The target was an SSCRP protein from leotiomyceta, possibly a single domain of it: MKFFLALTSAILGAALAAPGQEMQKRQITEVTLFLYGAGDAGYSITVPTNGASIPIDNPLSVSRVSTVCGATCFLTGAQGSSVMVRCNQGADIGPPQPQVSAICFRN

The starting binder was a nanobody: QVQLVESGGGSVQAGGSLRLSCAASGNTLFHYFVGWFRQAPGKEREGVAALLPALGRTYYADSVKGRFTVSLDNAKNTVYLQMNSLKPEDTALYYCAAREPFVPSPWSSTESYKYWGQGTQVTVSA

This is the structural model for those sequences.
């Protein structure tokens, strides 16, 4: 339990004052992935958005993954699962299995 | 870092319906455990319903099952509580709350929720 979200905020708000400045909004250097097991079990991990592959050492069997907005992530499971995860979309893992690596790319 | 604002409260006669809204900013509710709570005068705040959108799971207090429905509109980042067949005992100040998804506490445990709205009043007359 307990992981924190790391968000990068631009100093300027989401106002439409200057077009170019709003388009450089929050550059996310890390995202949080939420990995869901049976019942209420699960964990989260923080993954850089620079394409680095991050090993996962948690043996929990994972059936679904979600991510915060700002990146697209790929996870590989111990039994060969391969899923792509985007914001506001859960990705199902079938059959449920531990995940062994994650890689995320900034959108 | 979620800000929550409830709306949609009001007065209705018994048997009527209301829909409460909980609009969120600062983060998407899709990954959060989102709950509705209520507090009647002189009583402790109690859990009414909850939703974990990423898993599509819903939870309801026995007193509201079959009458209330919780849902999320992802595009609007807003959770709704549809309240049907309202009874005078549903009269209360209703709160929206959110917490991270993996807190090891029951869905109805008020102390496990980190973010709270200001509340919206629902009054049901006989």
């Amino acid at each position: 339990m307990k992981f924190f979200l790391a968000l990068t905020s631009a100093i300027l708000g989401a106002a439409l004052a200057a077009p170019g400045q709003e388009m450089q909004k929050r550059q996310i250097t890390e995202v949080t992935l939420f990995l869901y097991g049976a019942g209420d079990a699960g964990y989260s991990i923080t993954v850089p958005t620079n394409g680095a592959s991050i090993p996962i050492d948690n043996p929990l069997s994972v059936s679904r993954v979600s991510t915060v907005c700002g990146a697209t992530c790929f996870l590989t499971g111990a039994q060969g699962s391969s899923v792509m995860v985007r914001c506001n979309q859960g990705a199902d893992i079938g059959p449920p299995q531990p995940q062994v690596s994650a890689i995320c790319f900034r959108n | 870092q979620v800000q929550l604002v409830e709306s949609g409260g009001g007065s209705v006669q018994a048997g009527g319906s209301l829909r409460l809204s909980c609009a969120a900013s600062g983060n998407t509710l899709f990954h959060y455990f989102v709950g509705w709570f209520r507090q009647a005068p002189g009583k402790e705040r109690e859990g009414v319903a909850a939703l974990l959108p990423a898993l599509g799971r819903t939870y309801y207090a026995d007193s509201v099952k079959g009458r209330f429905t919780v849902s999320l509109d992802n595009a609007k980042n807003t959770v709704y509580l549809q309240m049907n067949s309202l009874k005078p005992e549903d009269t209360a100040l209703y709160y929206c709350a959110a917490r991270e998804p993996f807190v090891p506490s029951p869905w109805s445990s008020t102390e496990s929720y980190k973010y709270w709205g200001q509340g919206t009043q629902v009054t049901v007359s006989a």

The site lay on target strands carrying F34, Y36, Y43, R64 and S66, and on neighbouring loops around G39 and N88. The nanobody approached with all three CDR loops. Numbering runs sequentially along each chain, not by an antibody scheme. All structures and binding outcomes here were computed, and none was measured.

Every mutation was in the binder, and each mutant was compared with the template, the best design up to that point.

## T28→S and F30→Y

In CDR1, T28 hydrogen-bonded to target N88, and F30 rested against target S66, N88 and Q89. For this mutant, predicted binding improved, and it became the template.

S28 only grazed N88, which gained a hydrogen bond from binder H31. Y30 stayed against N88 and Q89 and added hydrogen bonds to target R64 and the G90 backbone. A ring with a hydroxyl plausibly suited this polar patch, though the two mutations were not separated.

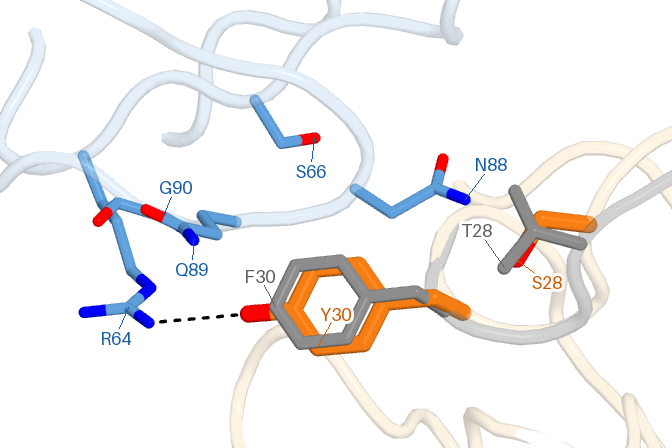
F30→Y and T28→S, with old side chains gray, new ones orange, and target R64, S66, N88, Q89 and G90 blue. The close-ups each come from a single predicted structure, whose polar contacts are dashed; the text counts only contacts that most of the models share.

## R57→K

R57 in CDR2 lay against target G39, hydrogen-bonded to its backbone and formed a salt bridge with target D40. With lysine, modelled binding was essentially unaffected, and the template stayed.

K57 kept both polar interactions, suggesting that either long cation would serve.

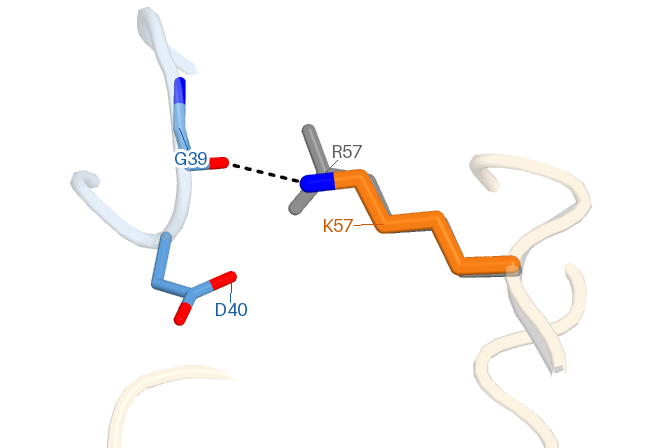
R57→K beside target G39 and D40.

## S28→T and F102→L

S28 hardly reached target N88, whereas F102 in CDR3 nestled among target F34, Y36, A41, G42 and Y43. The pair was expected to weaken binding and was dropped.

No reliable pose emerged. Losing a flat ring in that aromatic patch was the likelier cause, since threonine merely restored the starting residue.

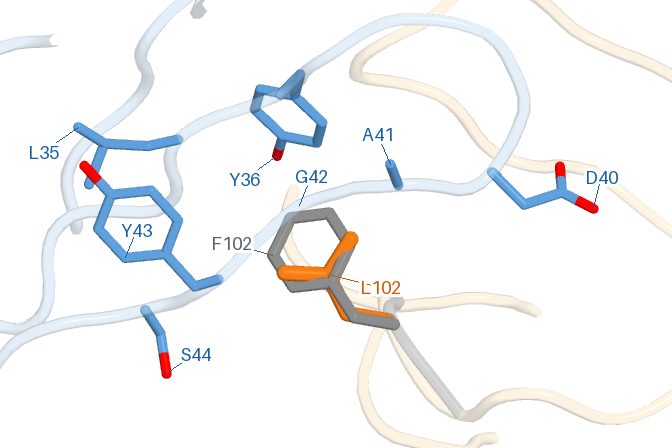
F102→L laid onto the template's pose, near target Y36, G42 and Y43.

## H31→N, R57→L and F102→V

H31 touched target F34 and V68 and hydrogen-bonded to S66, N88 and the T67 backbone. R57 held target G39 and D40, and F102 filled the aromatic patch. Binding probably deteriorated sharply, so the template stood.

The complex could not be modelled with confidence. Leucine cannot form a salt bridge and valine covers much less surface than phenylalanine, but the blame could not be apportioned.

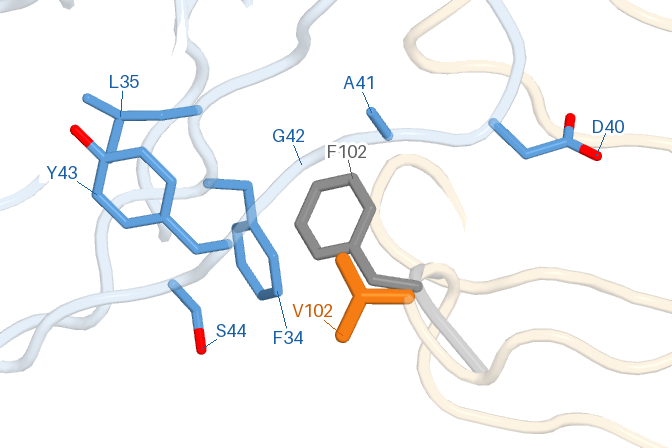
F102→V superposed on the template's pose, near target F34, G42 and Y43.

## Y30→I, Y59→H and P101→N

Y30 bridged target R64 and the N88–G90 loop, Y59 brushed target D40, and P101 leaned on target F34. Predicted binding suffered badly, and none was kept.

The pose was uncertain. Removing tyrosine's hydrogen bonds at 30 or proline's rigidity beside binder F102 could each have contributed.

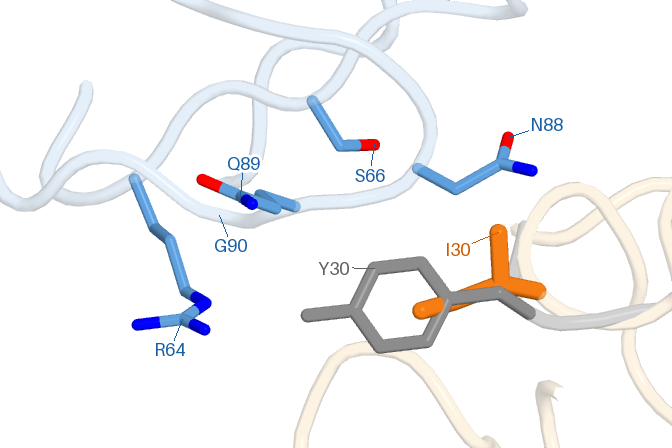
Y30→I placed on the template's pose, with target R64, N88, Q89 and G90.

## H31→N

H31 lay against target F34 and S66–V68, hydrogen-bonding to S66, the T67 backbone and N88. This mutation alone was expected to improve binding, and it entered the template.

N31 kept the F34 contact and the bonds to S66 and T67, while binder S28 took over the bond to N88. The smaller amide may have fitted the strand more comfortably. The earlier triple mutant's loss therefore probably came from position 57 or 102.

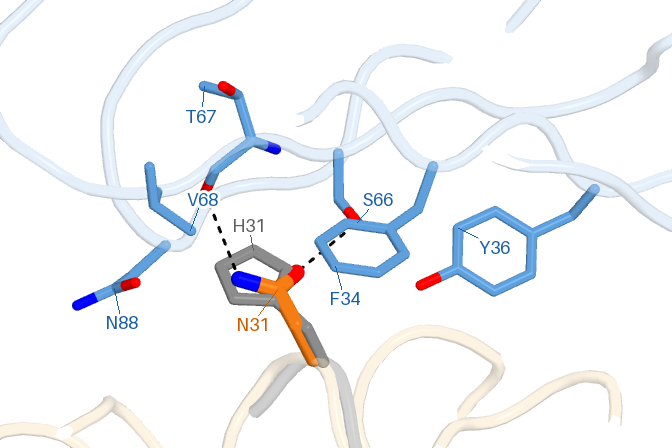
H31→N beside target F34, S66, T67 and N88.

## N27→P

N27 in CDR1 made no lasting contact with the target. Binding probably persisted unchanged, and the template kept its asparagine.

P27 made none either, and the loop apparently tolerated the stiffer backbone.

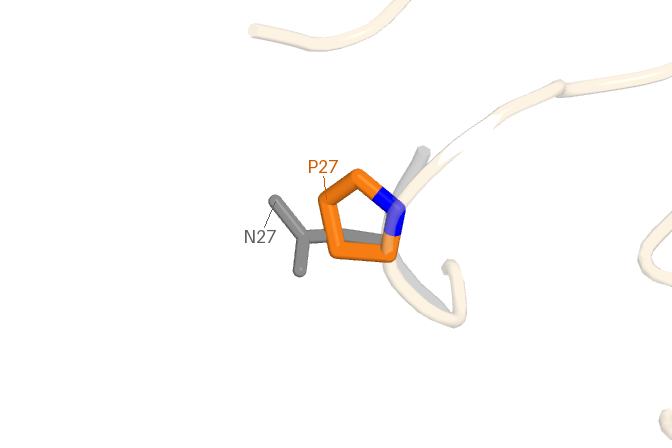
N27→P, with no target residue close enough to draw.

## Y30→L, N31→Q and R57→Q

All three original residues made hydrogen bonds: Y30 to target R64 and G90, N31 to S66 and T67, and R57 to G39, alongside its salt bridge to D40. Computed binding fell steeply, and the mutant was discarded.

No dependable pose remained. Removing a hydroxyl-bearing ring, lengthening an amide and neutralizing a charge may have disturbed several anchors at once.

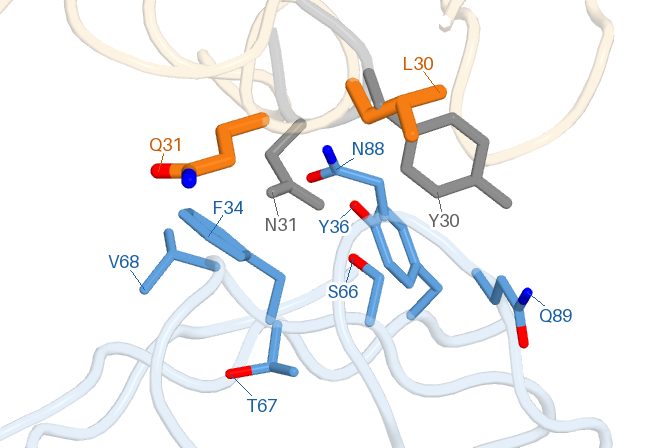
Y30→L and N31→Q overlaid on the template's pose, near target F34, S66, T67 and N88.

## S28→T, V103→P and S112→G

S28 hydrogen-bonded to target N88, while V103 and S112 in CDR3 had no persistent target contacts. Together the mutations were expected to improve binding, and all three joined the template.

T28 kept the bond and also touched target C69. P103 and G112 stayed off the target, but binder F102 traded target A41 for L35, and binder P104 settled against D40. Threonine's extra methyl or a reshaped CDR3 could have been responsible.

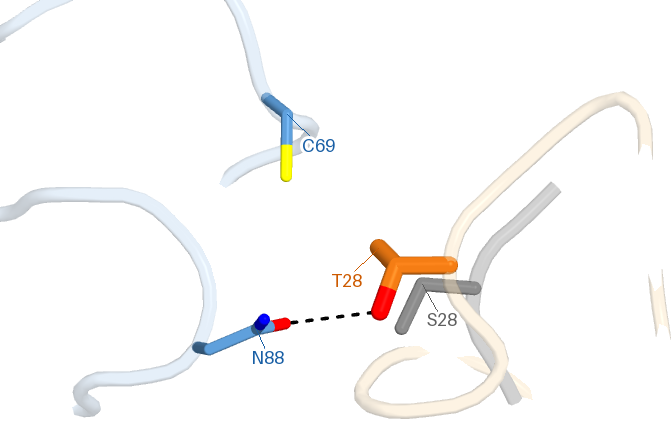
S28→T beside target C69 and N88.

## A54→R, L55→I and P104→M

In CDR2, A54 and L55 both sat against target Y36, with the A54 backbone and L55 side chain also engaging R64. P104 touched target D40. Binding probably deteriorated greatly, and the template was retained.

There was no trustworthy pose. Arginine at 54 would bring bulk and a like charge close to target R64, though its effect was not isolated.

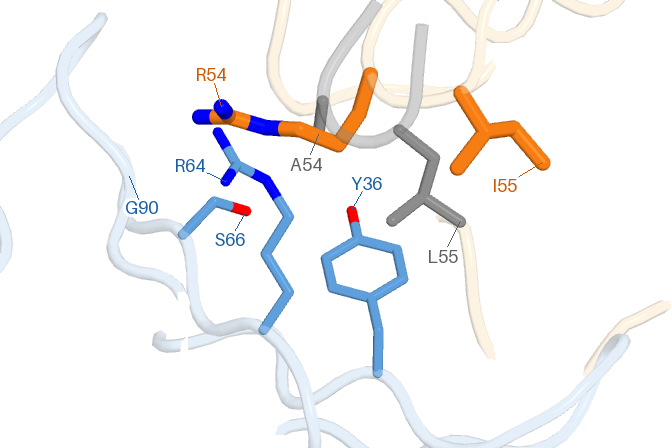
A54→R and L55→I near target Y36, R64 and S66.

## Y30→P, N31→R and A54→G

Y30 and N31 held CDR1 against target R64, S66, T67 and the N88 loop, and A54 met target Y36 and R64. Modelled binding suffered heavily, so nothing was carried forward.

The binder found no convincing placement. Proline may have distorted CDR1, arginine crowded the strand, or glycine loosened CDR2.

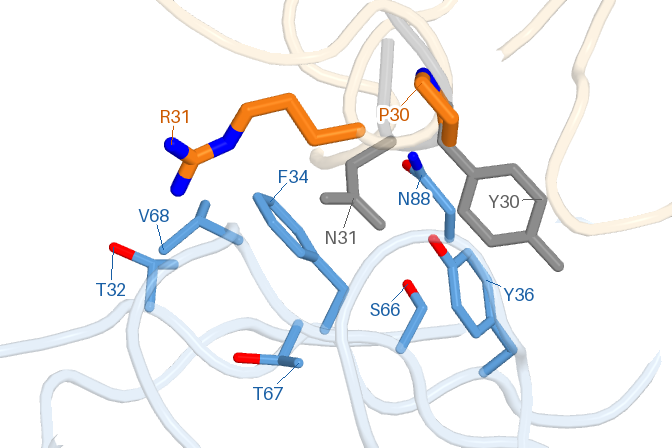
N31→R and Y30→P laid onto the template's pose, near target F34, S66, T67 and N88.

## A54→S and F102→I

A54 touched target Y36 and R64, and F102 spanned target F34–Y36, G42 and Y43. The pair was expected to weaken binding greatly and was set aside.

S54 added a hydrogen bond to Y36, but I102 lost L35. Binder Y30, N31 and framework N74 also lost packing against target S66, F34 and N88, respectively. Branched isoleucine perhaps seated the binder less well than a ring, although serine could share the blame.

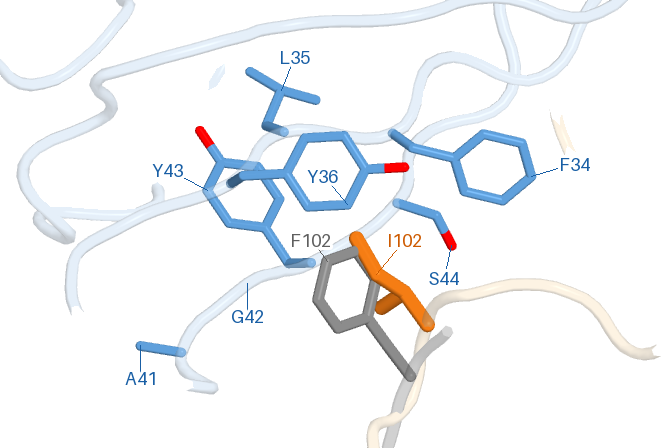
F102→I among target F34, L35, Y36, G42 and Y43.

## P104→L

P104 rested on target D40. For the leucine mutant, binding probably deteriorated, and proline stayed.

L104 still touched D40, so the contacts did not explain the loss. Proline may have been bracing CDR3.

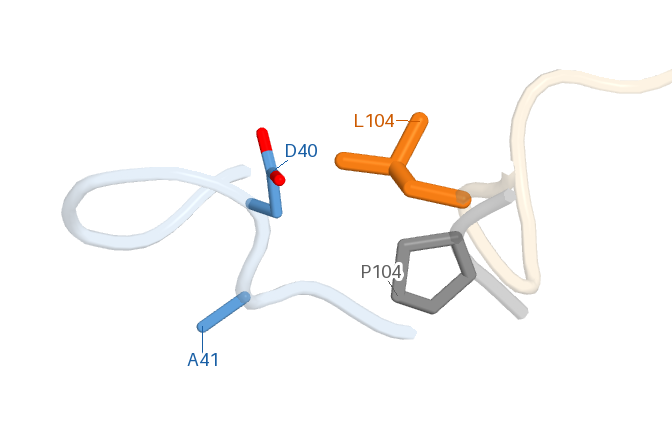
P104→L beside target D40 and A41.

## Y30→N

Y30 lay across target S66, N88 and Q89, hydrogen-bonding to R64 and the G90 backbone. Predicted binding suffered severely, and the template was unchanged.

N30 scarcely reached N88, and binder L55 lost target R64. New contacts from binder N27 to target V68 and binder N31 to T67 did not compensate. Polarity alone seemed insufficient without the ring's reach and surface.

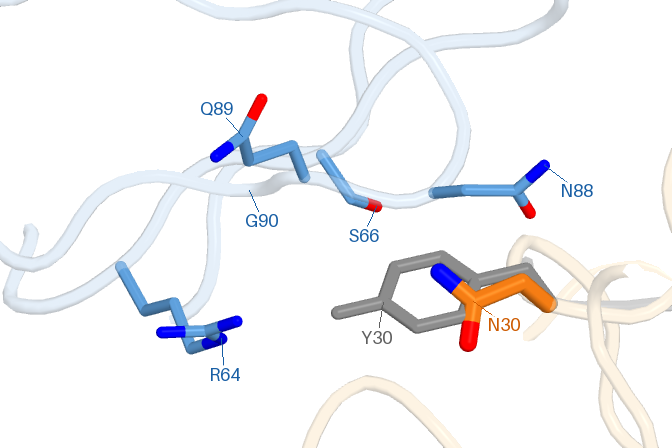
Y30→N with target R64, S66, N88, Q89 and G90.

## T28→D, Y30→L and L55→F

T28 contacted target C69 and N88, Y30 linked target R64 to the N88 loop, and L55 lay on target Y36 and R64. These mutations were expected to weaken binding sharply and were not adopted.

The pose was unresolved. Losing tyrosine was a likely contributor, though a new charge at 28 or extra bulk at 55 might also have mattered.

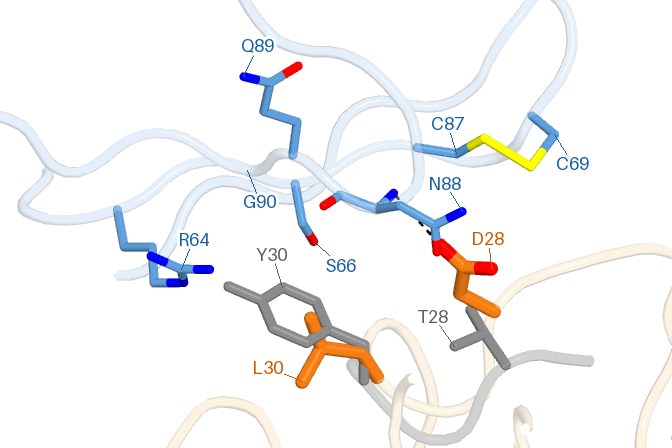
Y30→L and T28→D near target R64, C69, N88 and G90.

## N31→F

N31 touched target F34 and hydrogen-bonded to S66 and the T67 backbone. With phenylalanine, binding probably deteriorated greatly, and asparagine stayed.

F31 lay on F34, T67 and V68 but made neither hydrogen bond. Binder E100 gained target F34, while binder Y30 lost S66 and P104 lost D40. The large ring seemingly gave up polar anchoring and nudged the binder aside.

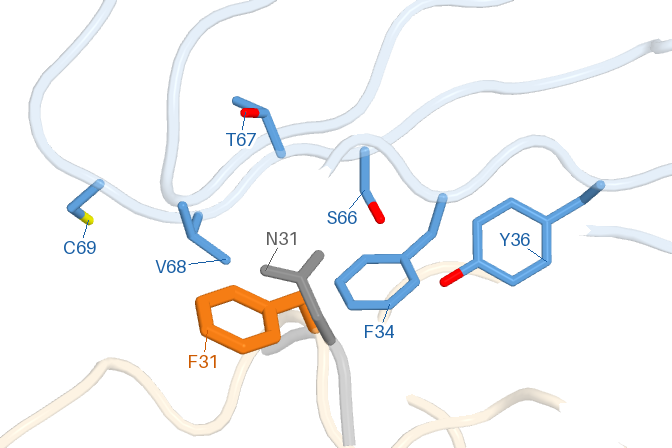
N31→F beside target F34, S66, T67 and V68.

## N31→Y, A54→T and F102→S

N31 bonded to target S66 and T67, A54 met target Y36 and R64, and F102 occupied the aromatic patch. Computed binding dropped steeply, and the template held.

No credible pose was found. Serine would leave the patch largely uncovered, and the other two mutations might have crowded the strands.

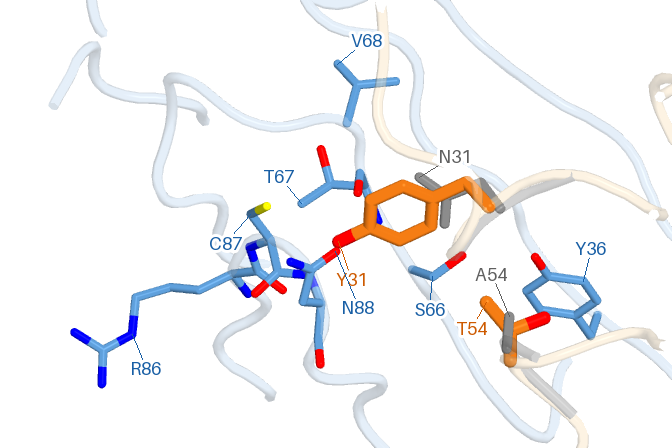
N31→Y and A54→T superposed on the template's pose, near target Y36, S66, T67 and V68.

## N31→Y

Here N31, with its hold on target F34, S66 and T67, was changed alone. Tyrosine was expected to weaken binding greatly and was not kept.

Y31 behaved like phenylalanine, covering F34, T67 and V68 without either hydrogen bond. Binder E100 gained target F34 and F102 regained A41, but Y30 and P104 again lost S66 and D40. The hydroxyl was presumably too far out to replace the amide.

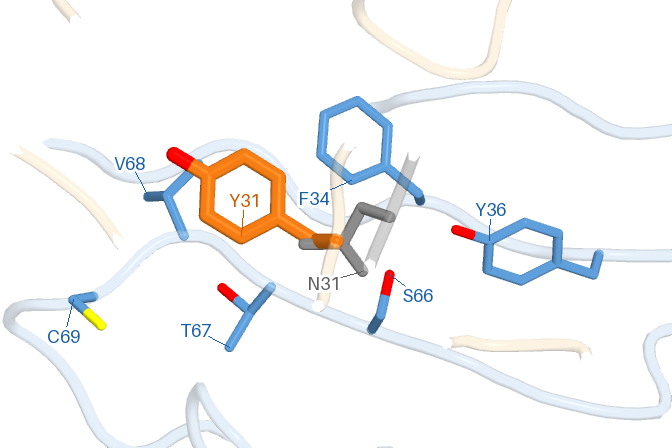
N31→Y beside target F34, S66, T67 and V68.

## What the target wants

The best design came from the S28→T, V103→P and S112→G mutant: QVQLVESGGGSVQAGGSLRLSCAASGNTLYNYFVGWFRQAPGKEREGVAALLPALGRTYYADSVKGRFTVSLDNAKNTVYLQMNSLKPEDTALYYCAAREPFPPSPWSSTEGYKYWGQGTQVTVSA

It differed from the start by F30→Y, H31→N, V103→P and S112→G. Its interface was modelled confidently, and its predicted binding was far better than the starting design's.

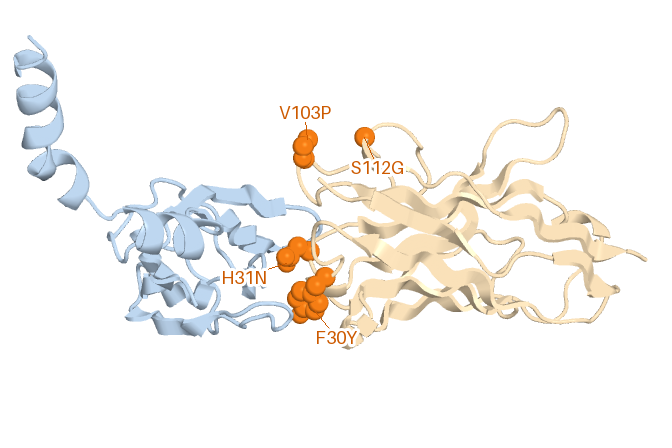
The final complex, with the target pale blue, the binder pale orange and side chains that differ from the start as orange spheres.

The clearest preferences lay in CDR1. The predictions favored tyrosine at binder position 30, reaching target R64 and the N88–G90 loop, and a compact hydrogen-bonding residue at 31, ideally asparagine, facing target S66 and T67. Serine or threonine at 28 could engage target N88.

They also favored phenylalanine at 102 against target F34, Y36 and Y43, and small A54 with L55 beside target Y36 and R64, although these positions were only changed in combinations. Arginine or lysine at 57 suited target D40, and the best design had prolines at 101, 103 and 104.

The predictions argued against shortening Y30, placing a large aromatic ring at 31 or swapping P104 for leucine, and, less directly, against giving up the ring at 102 or the positive charge at 57.